# Side-chain replacements in a nanobody against a cyanobacterial protein

A helix-borne tryptophan, with a glutamate beside it and several loops nearby, marked the binding site on the target, a putative restriction endonuclease domain-containing protein from Cyanobacteriota. All structures and binding effects described here were computed, not measured.

Target sequence: MTQANLKIVTFADYLAYDDGTDRRYELTYGDLIEVPPESDENVLISRALDRAFSDIVGFQRVRTHQLALEVLGQPKNRFPDLTVLRPEHLEQLQALGQSAITLEMAPPLLVVEVVSSGAESRRRDYFDKRNQYEWRGIPEYWIVDPQEGRVTVLAMVEGTYTETVFNQDDTVVSPTFSQWQLTVEEMFHKIQRD

Starting nanobody: QVQLVESGGGLVRPGGSLRLSCAASGSLGSNHFFGWYRQAPGKQRELVARINRSGRAMYADSVKGRFTISRDNAKNAVYLQMNSLKPEDTAVYYCNAQEPSDKYGSYWGQGTQVTVSS

Predicted complex (target, then binder):
């Protein structure tokens, strides 16, 4: 029954994989690469965004760090800091029995990444993940950058991302969620900074 | 509602070629993607190729260099040219359209069988 050298090649193989832990892995060229725990700053920003988006779409349609999102390329999956689900995802996730969106499912409506400091982290959010989320067909991708004090909104226009940058007192404009009312400063202030 | 109808499947010898077609009826948004997926018996459905509205394409590693996805926006159609076919390409091939909009998000055809055998 169990194989000592079971290959983890597909995202479905990853979802079936059980090493007895709660660790999150990105499947990269057949290797499982553990995702490190988020910083407290990331968690606080993600929670504030969760509350704000939940007020718009309902709490059941917002997920944070534990949702596995299948994407094109390598790694084959990501764990966005926040994901806004489509209504039909609720039934699909329940049927799957795991918090995951597969390539057979429609993309989520919006994904957020909160940028950690460091050149590799910034490259990942501004370039690698941007490319993957664009090809996944996600209508809207937010890069929330506390170090630079800005939010970059990438919105799908004719199948590709077009970016708009918001700073300080700007109200972030979400083409997908016109009810969004918070400024960049208000978003970061909710993390209880001095 | 969008309906997708595939055609062009069949039996072909190894090394042969087939061209799959998929026509979409109904209204698709300006951001939609077309894709081809396949499912072999006893296996999970897998992505083969995906194309955005502007004509840029991505392929599964197993088909790169052998398969070409293309689209005709005027006919609302997507095609898959399959060359150098191998027995492992045997599967039901499904056309898919994914909309970034929030209502339905994803549409599937009924599938067309491709069999690569001597």
């Amino acid at each position: 029954m169990t194989q000592a050298n079971l290959k983890i090649v597909t995202f479905a193989d990853y979802l079936a994989y059980d090493d007895g832990t709660d660790r999150r892995y990105e499947l990269t060229y057949g290797d499982l690469i553990e995702v490190p725990p988020e910083s407290d700053e990331n968690v606080l920003i993600s929670r504030a965004l969760d509350r704000a988006f939940s007020d718009i779409v309902g709490f059941q349609r917002v997920r944070t760090h534990q949702l596995a999102l299948e994407v094109l390329g390598q790694p084959k999956n990501r764990f966005p800091d926040l994901t806004v689900l489509r209504p039909e995802h609720l039934e699909q996730l329940q049927a799957l029995g795991q918090s995951a969106i597969t390539l057979e499912m429609a993309p989520p409506l919006l994904v957020v990444e909160v940028v950690s400091s460091g050149a590799e982290s910034r490259r990942r959010d501004y370039f690698d993940k941007r490319n993957q989320y664009e090809w996944r067909g996600i209508p809207e991708y937010w890069i929330v950058d506390p170090q630079e004090g800005r939010v970059t909104v990438l919105a799908m226009v004719e199948g590709t991302y077009t970016e708009t940058v918001f700073n300080q007192d700007d109200t972030v404009v979400s083409p997908t969620f016109s009810q969004w009312q918070l400024t960049v400063e208000e978003m970061f202030h909710k993390i209880q900074r001095d | 509602q969008v309906q997708l109808v595939e055609s062009g499947g069949g039996l072909v010898r190894p090394g042969g070629s087939l061209r799959l077609s998929c026509a979409a009826s109904g209204s698709l948004g300006s951001n939609h993607f077309f894709g081809w997926y396949r499912q072999a018996p006893g296996k999970q459905r897998e992505l083969v190729a995906r194309i955005n509205r502007s004509g840029r394409a991505m392929y599964a590693d197993s088909v790169k260099g052998r398969f070409t996805i293309s689209r005709d926006n005027a006919k609302n159609a997507v095609y898959l040219q399959m060359n150098s076919l191998k027995p492992e390409d045997t599967a039901v091939y499904y056309c898919n359209a994914q909309e970034p909009s929030d209502k339905y998000g994803s549409y599937w055809g009924q599938g067309t069988q491709v069999t690569v055998s001597s």

Numbering ran sequentially along each chain, not by an antibody scheme. Each trial modified the incumbent, the best design up to that point.

## Trial 1

Asn52Lys changed a CDR2 residue that grazed target Trp135, Gly159 and Thr160. The variant was predicted to outbind the starting design and became the incumbent. Lys52 lay against target Trp135, hydrogen-bonded to the Gly159 backbone and took over the Glu134 salt bridge from binder Arg56. Its long, positively charged side chain probably suited a spot offering both an aromatic surface and an acid.

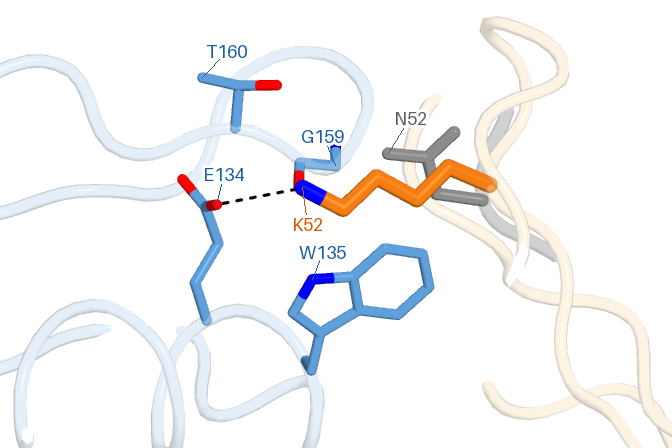
Asn52Lys (old side chain gray, new orange) beside target Glu134, Trp135, Gly159 and Thr160 (blue). Throughout, dashed lines are the polar contacts of just the one model drawn; the description keeps to bonds found in a majority of the models.

## Trial 2

Met58Leu in CDR2 accompanied Pro100Val in CDR3. Met58 had rested on target Leu72 and Trp135; Pro100 had touched Gly137 and Pro139 and bonded to Arg86 through its backbone. The pair was predicted to be inconsequential and was not kept. Leu58 preserved the methionine's contacts, while Val100 traded target Gly137 for Met156, suggesting that similar nonpolar groups served equally well.

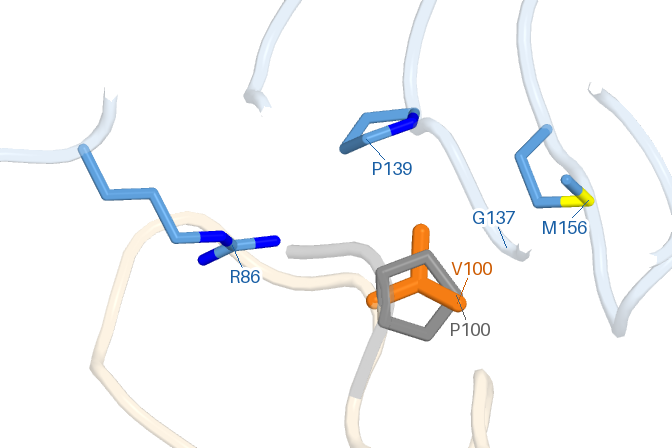
Pro100Val with target Arg86, Gly137, Pro139 and Met156.

## Trial 3

Ala57Leu, Glu99Trp and Pro100Trp came together. Ala57 had skimmed target Trp135, Glu99 had skimmed Arg86, and Pro100 had contacted Arg86, Gly137 and Pro139. With these replacements, predicted binding declined sharply. Leu57 added nothing, Trp99 found no stable partner, and Trp100 retained only target Gly137. Adjacent indoles may have been too bulky for CDR3.

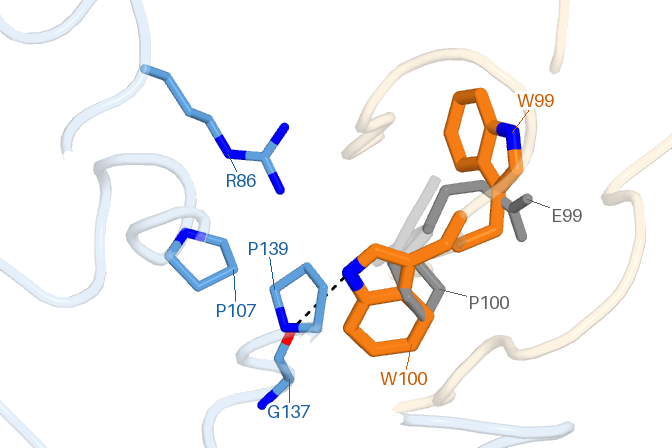
Pro100Trp and Glu99Trp near target Arg86, Pro107, Gly137 and Pro139, with the old binder laid onto the new pose.

## Trial 4

Phe33Ser in CDR1 joined Arg50Ser and Ala57Thr in CDR2. Phe33 had covered target Trp135, Gly137, Met156 and Gly159; Arg50 had touched Leu72 and bonded to the Trp135 backbone; Ala57 had been marginal. The replacements greatly decreased predicted affinity. Ser33 fell out of contact, Ser50 touched target Trp135 without the hydrogen bond, and Thr57 stayed marginal. The serines were probably too short to enclose the tryptophan.

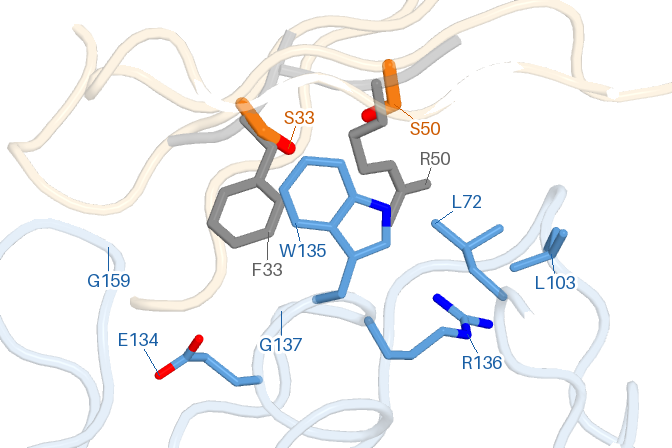
Arg50Ser and Phe33Ser around target Leu72, Trp135, Gly137 and Gly159.

## Trial 5

His32Asn altered a CDR1 residue with no lasting target contact, and Asp102Ile a CDR3 residue that brushed target Arg86. Following these replacements, the nanobody was predicted to bind more strongly and became the incumbent. Ile102 touched target Thr176 and bonded to Arg86 through its backbone, while binder Tyr104 settled against Arg86 and Ala106. Asn32 made no contact. A nonpolar residue at 102 may have seated the loop better, although neither replacement was tested alone.

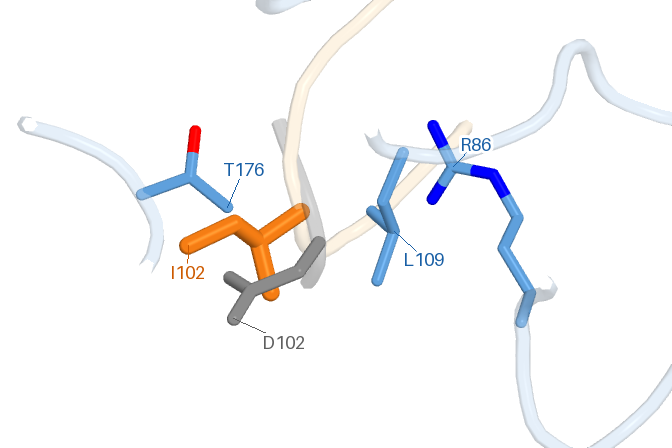
Asp102Ile with target Arg86, Leu109 and Thr176.

## Trial 6

Ala57Phe and Ser101Met replaced an alanine at the fringe of target Trp135 and a serine whose backbone bonded to Arg86. The predicted verdict was a large loss. Phe57 remained peripheral, Met101 exchanged the bond for contact with target Pro139, and binder Ile102 left Thr176. The longer side chain at 101 may have displaced CDR3.

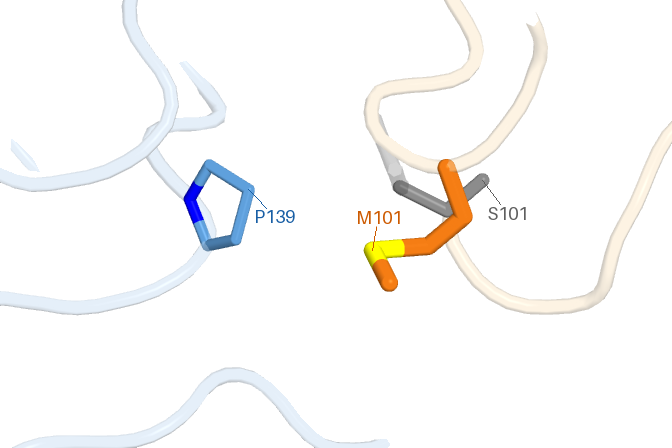
Ser101Met beside target Pro139.

## Trial 7

Met58Leu and Pro100Val returned with Ser101Gly. The old residues had contacted target Leu72 and Trp135, Gly137, and Arg86, respectively. This variant was predicted to outbind the incumbent and succeeded it. Those contacts all persisted; binder Asn31 regained a hydrogen bond to the target Met156 backbone, and binder Arg53 paired with Glu158. Glycine may have let CDR3 relax, since the other two replacements had been neutral together, though in an earlier background.

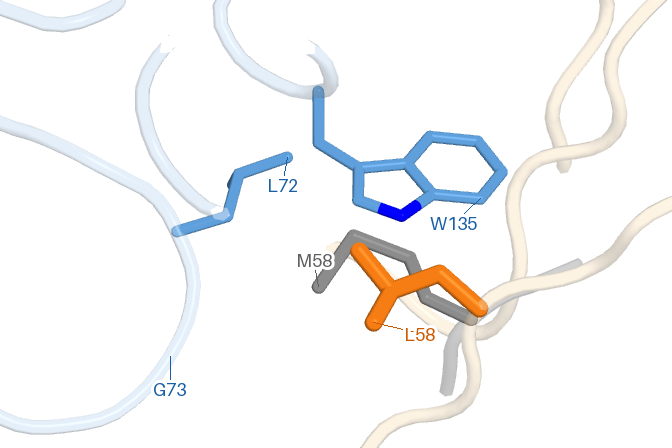
Met58Leu with target Leu72, Gly73 and Trp135.

## Trial 8

Gln98Glu and Lys103Asn altered CDR3 residues that had no persistent target contact. The computed effect was negligible, and the incumbent stayed. Glu98 only grazed target Pro107, and Asn103 only grazed Arg86, so both probably lay too far out for their charge to matter.

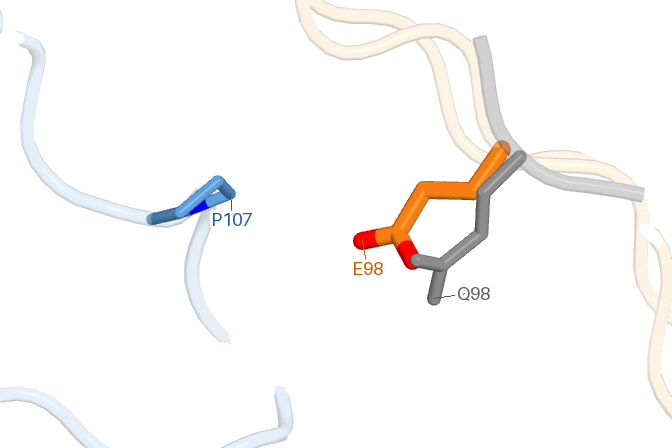
Gln98Glu near target Pro107.

## Trial 9

Lys52Ser, Arg53Lys and Tyr104Leu were combined. Lys52 and Arg53 had formed salt bridges with target Glu134 and Glu158, respectively, and Tyr104 had lain on Ala106 and Pro107. With these changes, modelled binding fell steeply. Ser52 made only faint contacts, Lys53 touched target Glu158 without a salt bridge, and Leu104 shifted to Arg86. Lost charge pairing was a plausible cause, though no replacement was isolated.

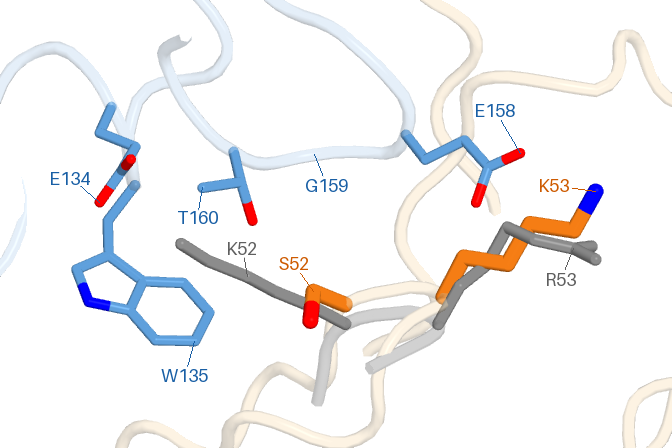
Lys52Ser and Arg53Lys with target Glu134, Trp135, Glu158 and Gly159.

## Trial 10

Arg56Trp replaced a CDR2 residue skimming target Trp135, and Tyr104Asp removed the ring lying on Ala106 and Pro107. Introducing them markedly reduced predicted affinity. Trp56 rested on target Trp135, but Asp104 merely brushed Arg86, and binder Asn31 lost Met156. A small acid was probably poor cover for the nonpolar patch, although Trp56 may have contributed.

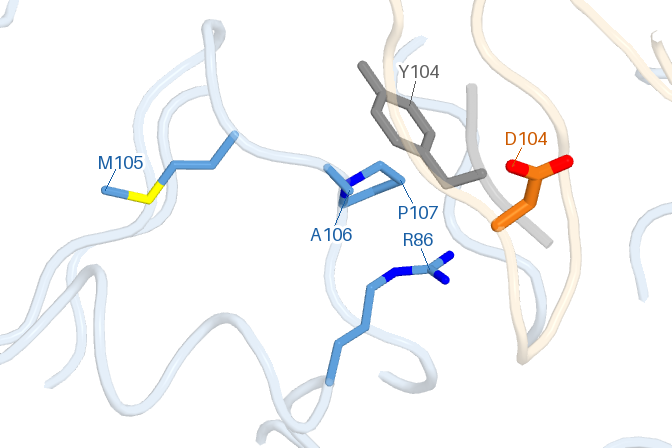
Tyr104Asp with target Arg86, Met105, Ala106 and Pro107.

## Trial 11

Ser30Gln changed a CDR1 residue at the edge of target Glu158 and Gly159, and Ile102Leu one contacting Arg86 and Thr176. Afterwards, the nanobody was predicted to bind about as strongly as before, and neither was retained. Gln30 stayed peripheral. Leu102 kept the backbone bond to target Arg86 but lost Thr176, suggesting that the latter contact was dispensable.

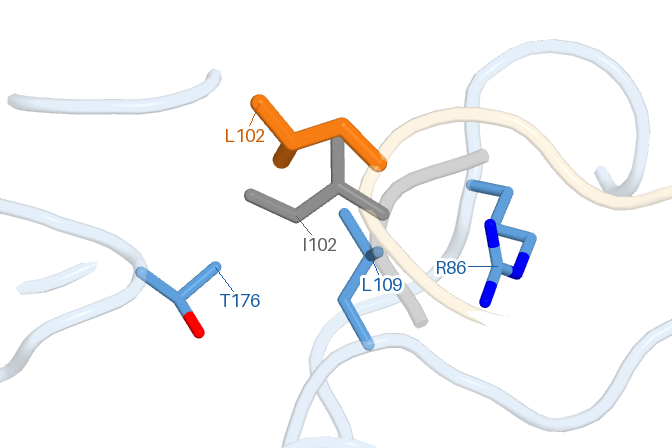
Ile102Leu with target Arg86, Leu109 and Thr176.

## Trial 12

Lys52Tyr, Arg56Tyr and Leu58Phe all fell in CDR2. Lys52 had engaged target Glu134, Trp135 and Gly159, Arg56 had grazed Trp135, and Leu58 had rested on Leu72 and Trp135. The predicted outcome was a heavy loss. The nanobody adopted a different pose, with Tyr52 on target Arg136 and Gly137, Tyr56 on Arg86, Ala106 and Pro107, and Phe58 near Glu158. The original arrangement probably could not tolerate the added rings and missing lysine together.

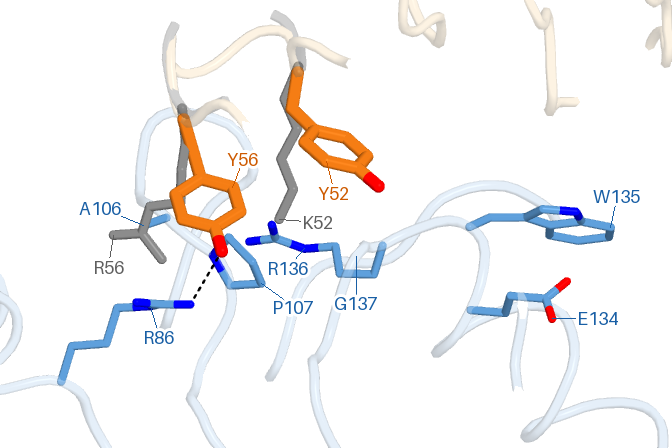
Lys52Tyr and Arg56Tyr with target Arg86, Pro107, Trp135, Arg136 and Gly137, the old binder laid onto the new pose.

## Trial 13

Phe33Leu, Arg50Gln and Leu58His replaced three residues lying against target Trp135, the latter two also touching Leu72. The variant was predicted to fall far short of the incumbent. His58 kept the leucine's contacts, but Leu33 disengaged and Gln50 lost target Leu72 and the bond to the Trp135 backbone. As in trial 4, shrinking positions 33 and 50 together probably loosened the hold on the tryptophan.

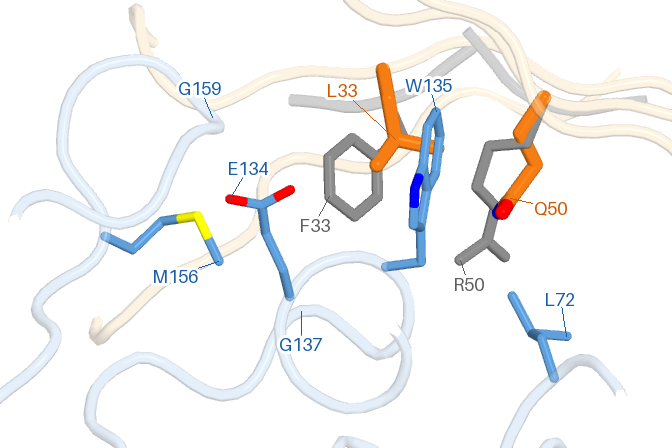
Phe33Leu and Arg50Gln around target Leu72, Trp135, Gly137 and Gly159.

## Trial 14

Asn31Gln accompanied Lys52Gln and Leu58Tyr. Asn31, in CDR1, had bonded to the backbone of target Met156, Glu158 and Gly159; Lys52 had paired with Glu134; Leu58 had touched Leu72 and Trp135. The combination was predicted to be detrimental. Gln31 lost those hydrogen bonds, perhaps being too long, and Gln52 kept its bond to target Gly159 but lacked the charge for Glu134. A new bond from Tyr58 to the target Gly73 backbone apparently did not compensate.

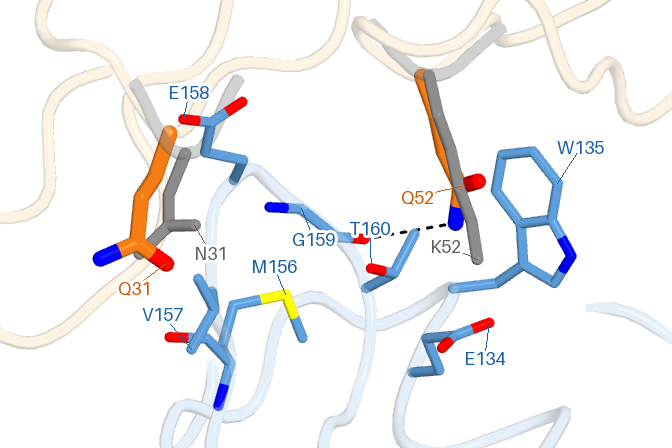
Asn31Gln and Lys52Gln with target Glu134, Trp135, Met156, Glu158 and Gly159.

## Trial 15

Tyr104Trp enlarged the ring resting on target Ala106 and Pro107. Predicted binding held steady, and the incumbent remained. Trp104 reached target Met105 as well, but binder Asn31 lost Met156 and Arg53 lost its salt bridge, so gains and losses may have cancelled.

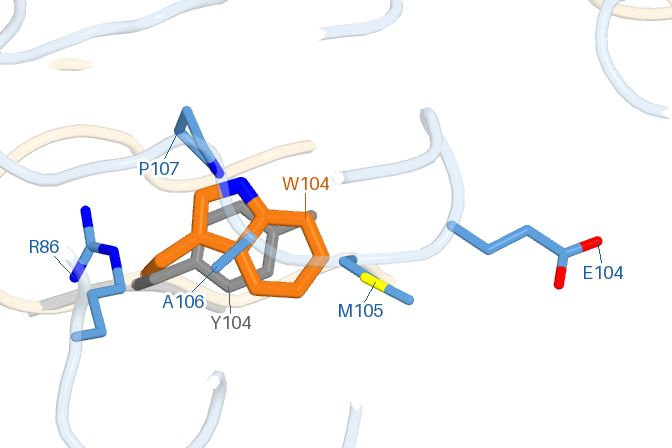
Tyr104Trp with target Met105, Ala106 and Pro107.

## What the predictions favored

The best design came from trial 7 and carried His32Asn, Asn52Lys, Met58Leu, Pro100Val, Ser101Gly and Asp102Ile. It was predicted to bind far better than the starting nanobody, with a confidently modelled interface.

Final nanobody: QVQLVESGGGLVRPGGSLRLSCAASGSLGSNNFFGWYRQAPGKQRELVARIKRSGRALYADSVKGRFTISRDNAKNAVYLQMNSLKPEDTAVYYCNAQEVGIKYGSYWGQGTQVTVSS

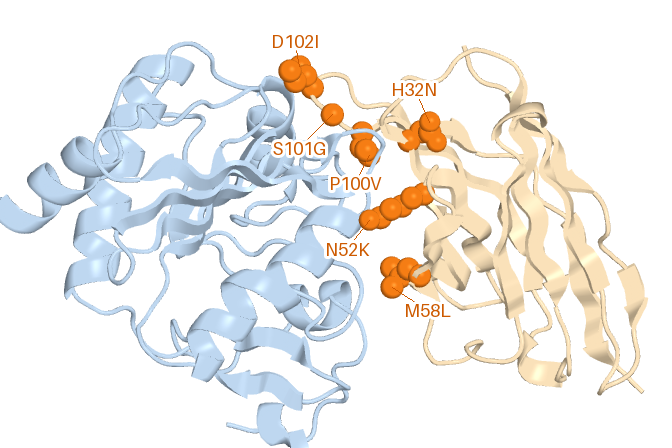
The final complex, with the target pale blue, the binder pale orange and side chains differing from the start as orange spheres.

The predictions favored enclosing target Trp135 with an aromatic ring at binder position 33, a long arginine at 50 and a medium-sized nonpolar residue at 58. Lysine at 52, linking target Glu134 and Gly159, gave the only gain traced to a single replacement. Asn31 suited the target backbone around Gly159, and Arg53 complemented Glu158.

In CDR3, the predictions favored a compact residue at 100, glycine at 101 and isoleucine or leucine at 102, with the backbone bonding to target Arg86. Tyrosine or tryptophan at 104 covered target Ala106 and Pro107.

Changes to avoid, inferred from combined replacements, were shrinking 33 and 50, removing the charge at 52, lengthening 31, adding bulk at 99–101 and losing the ring at 104.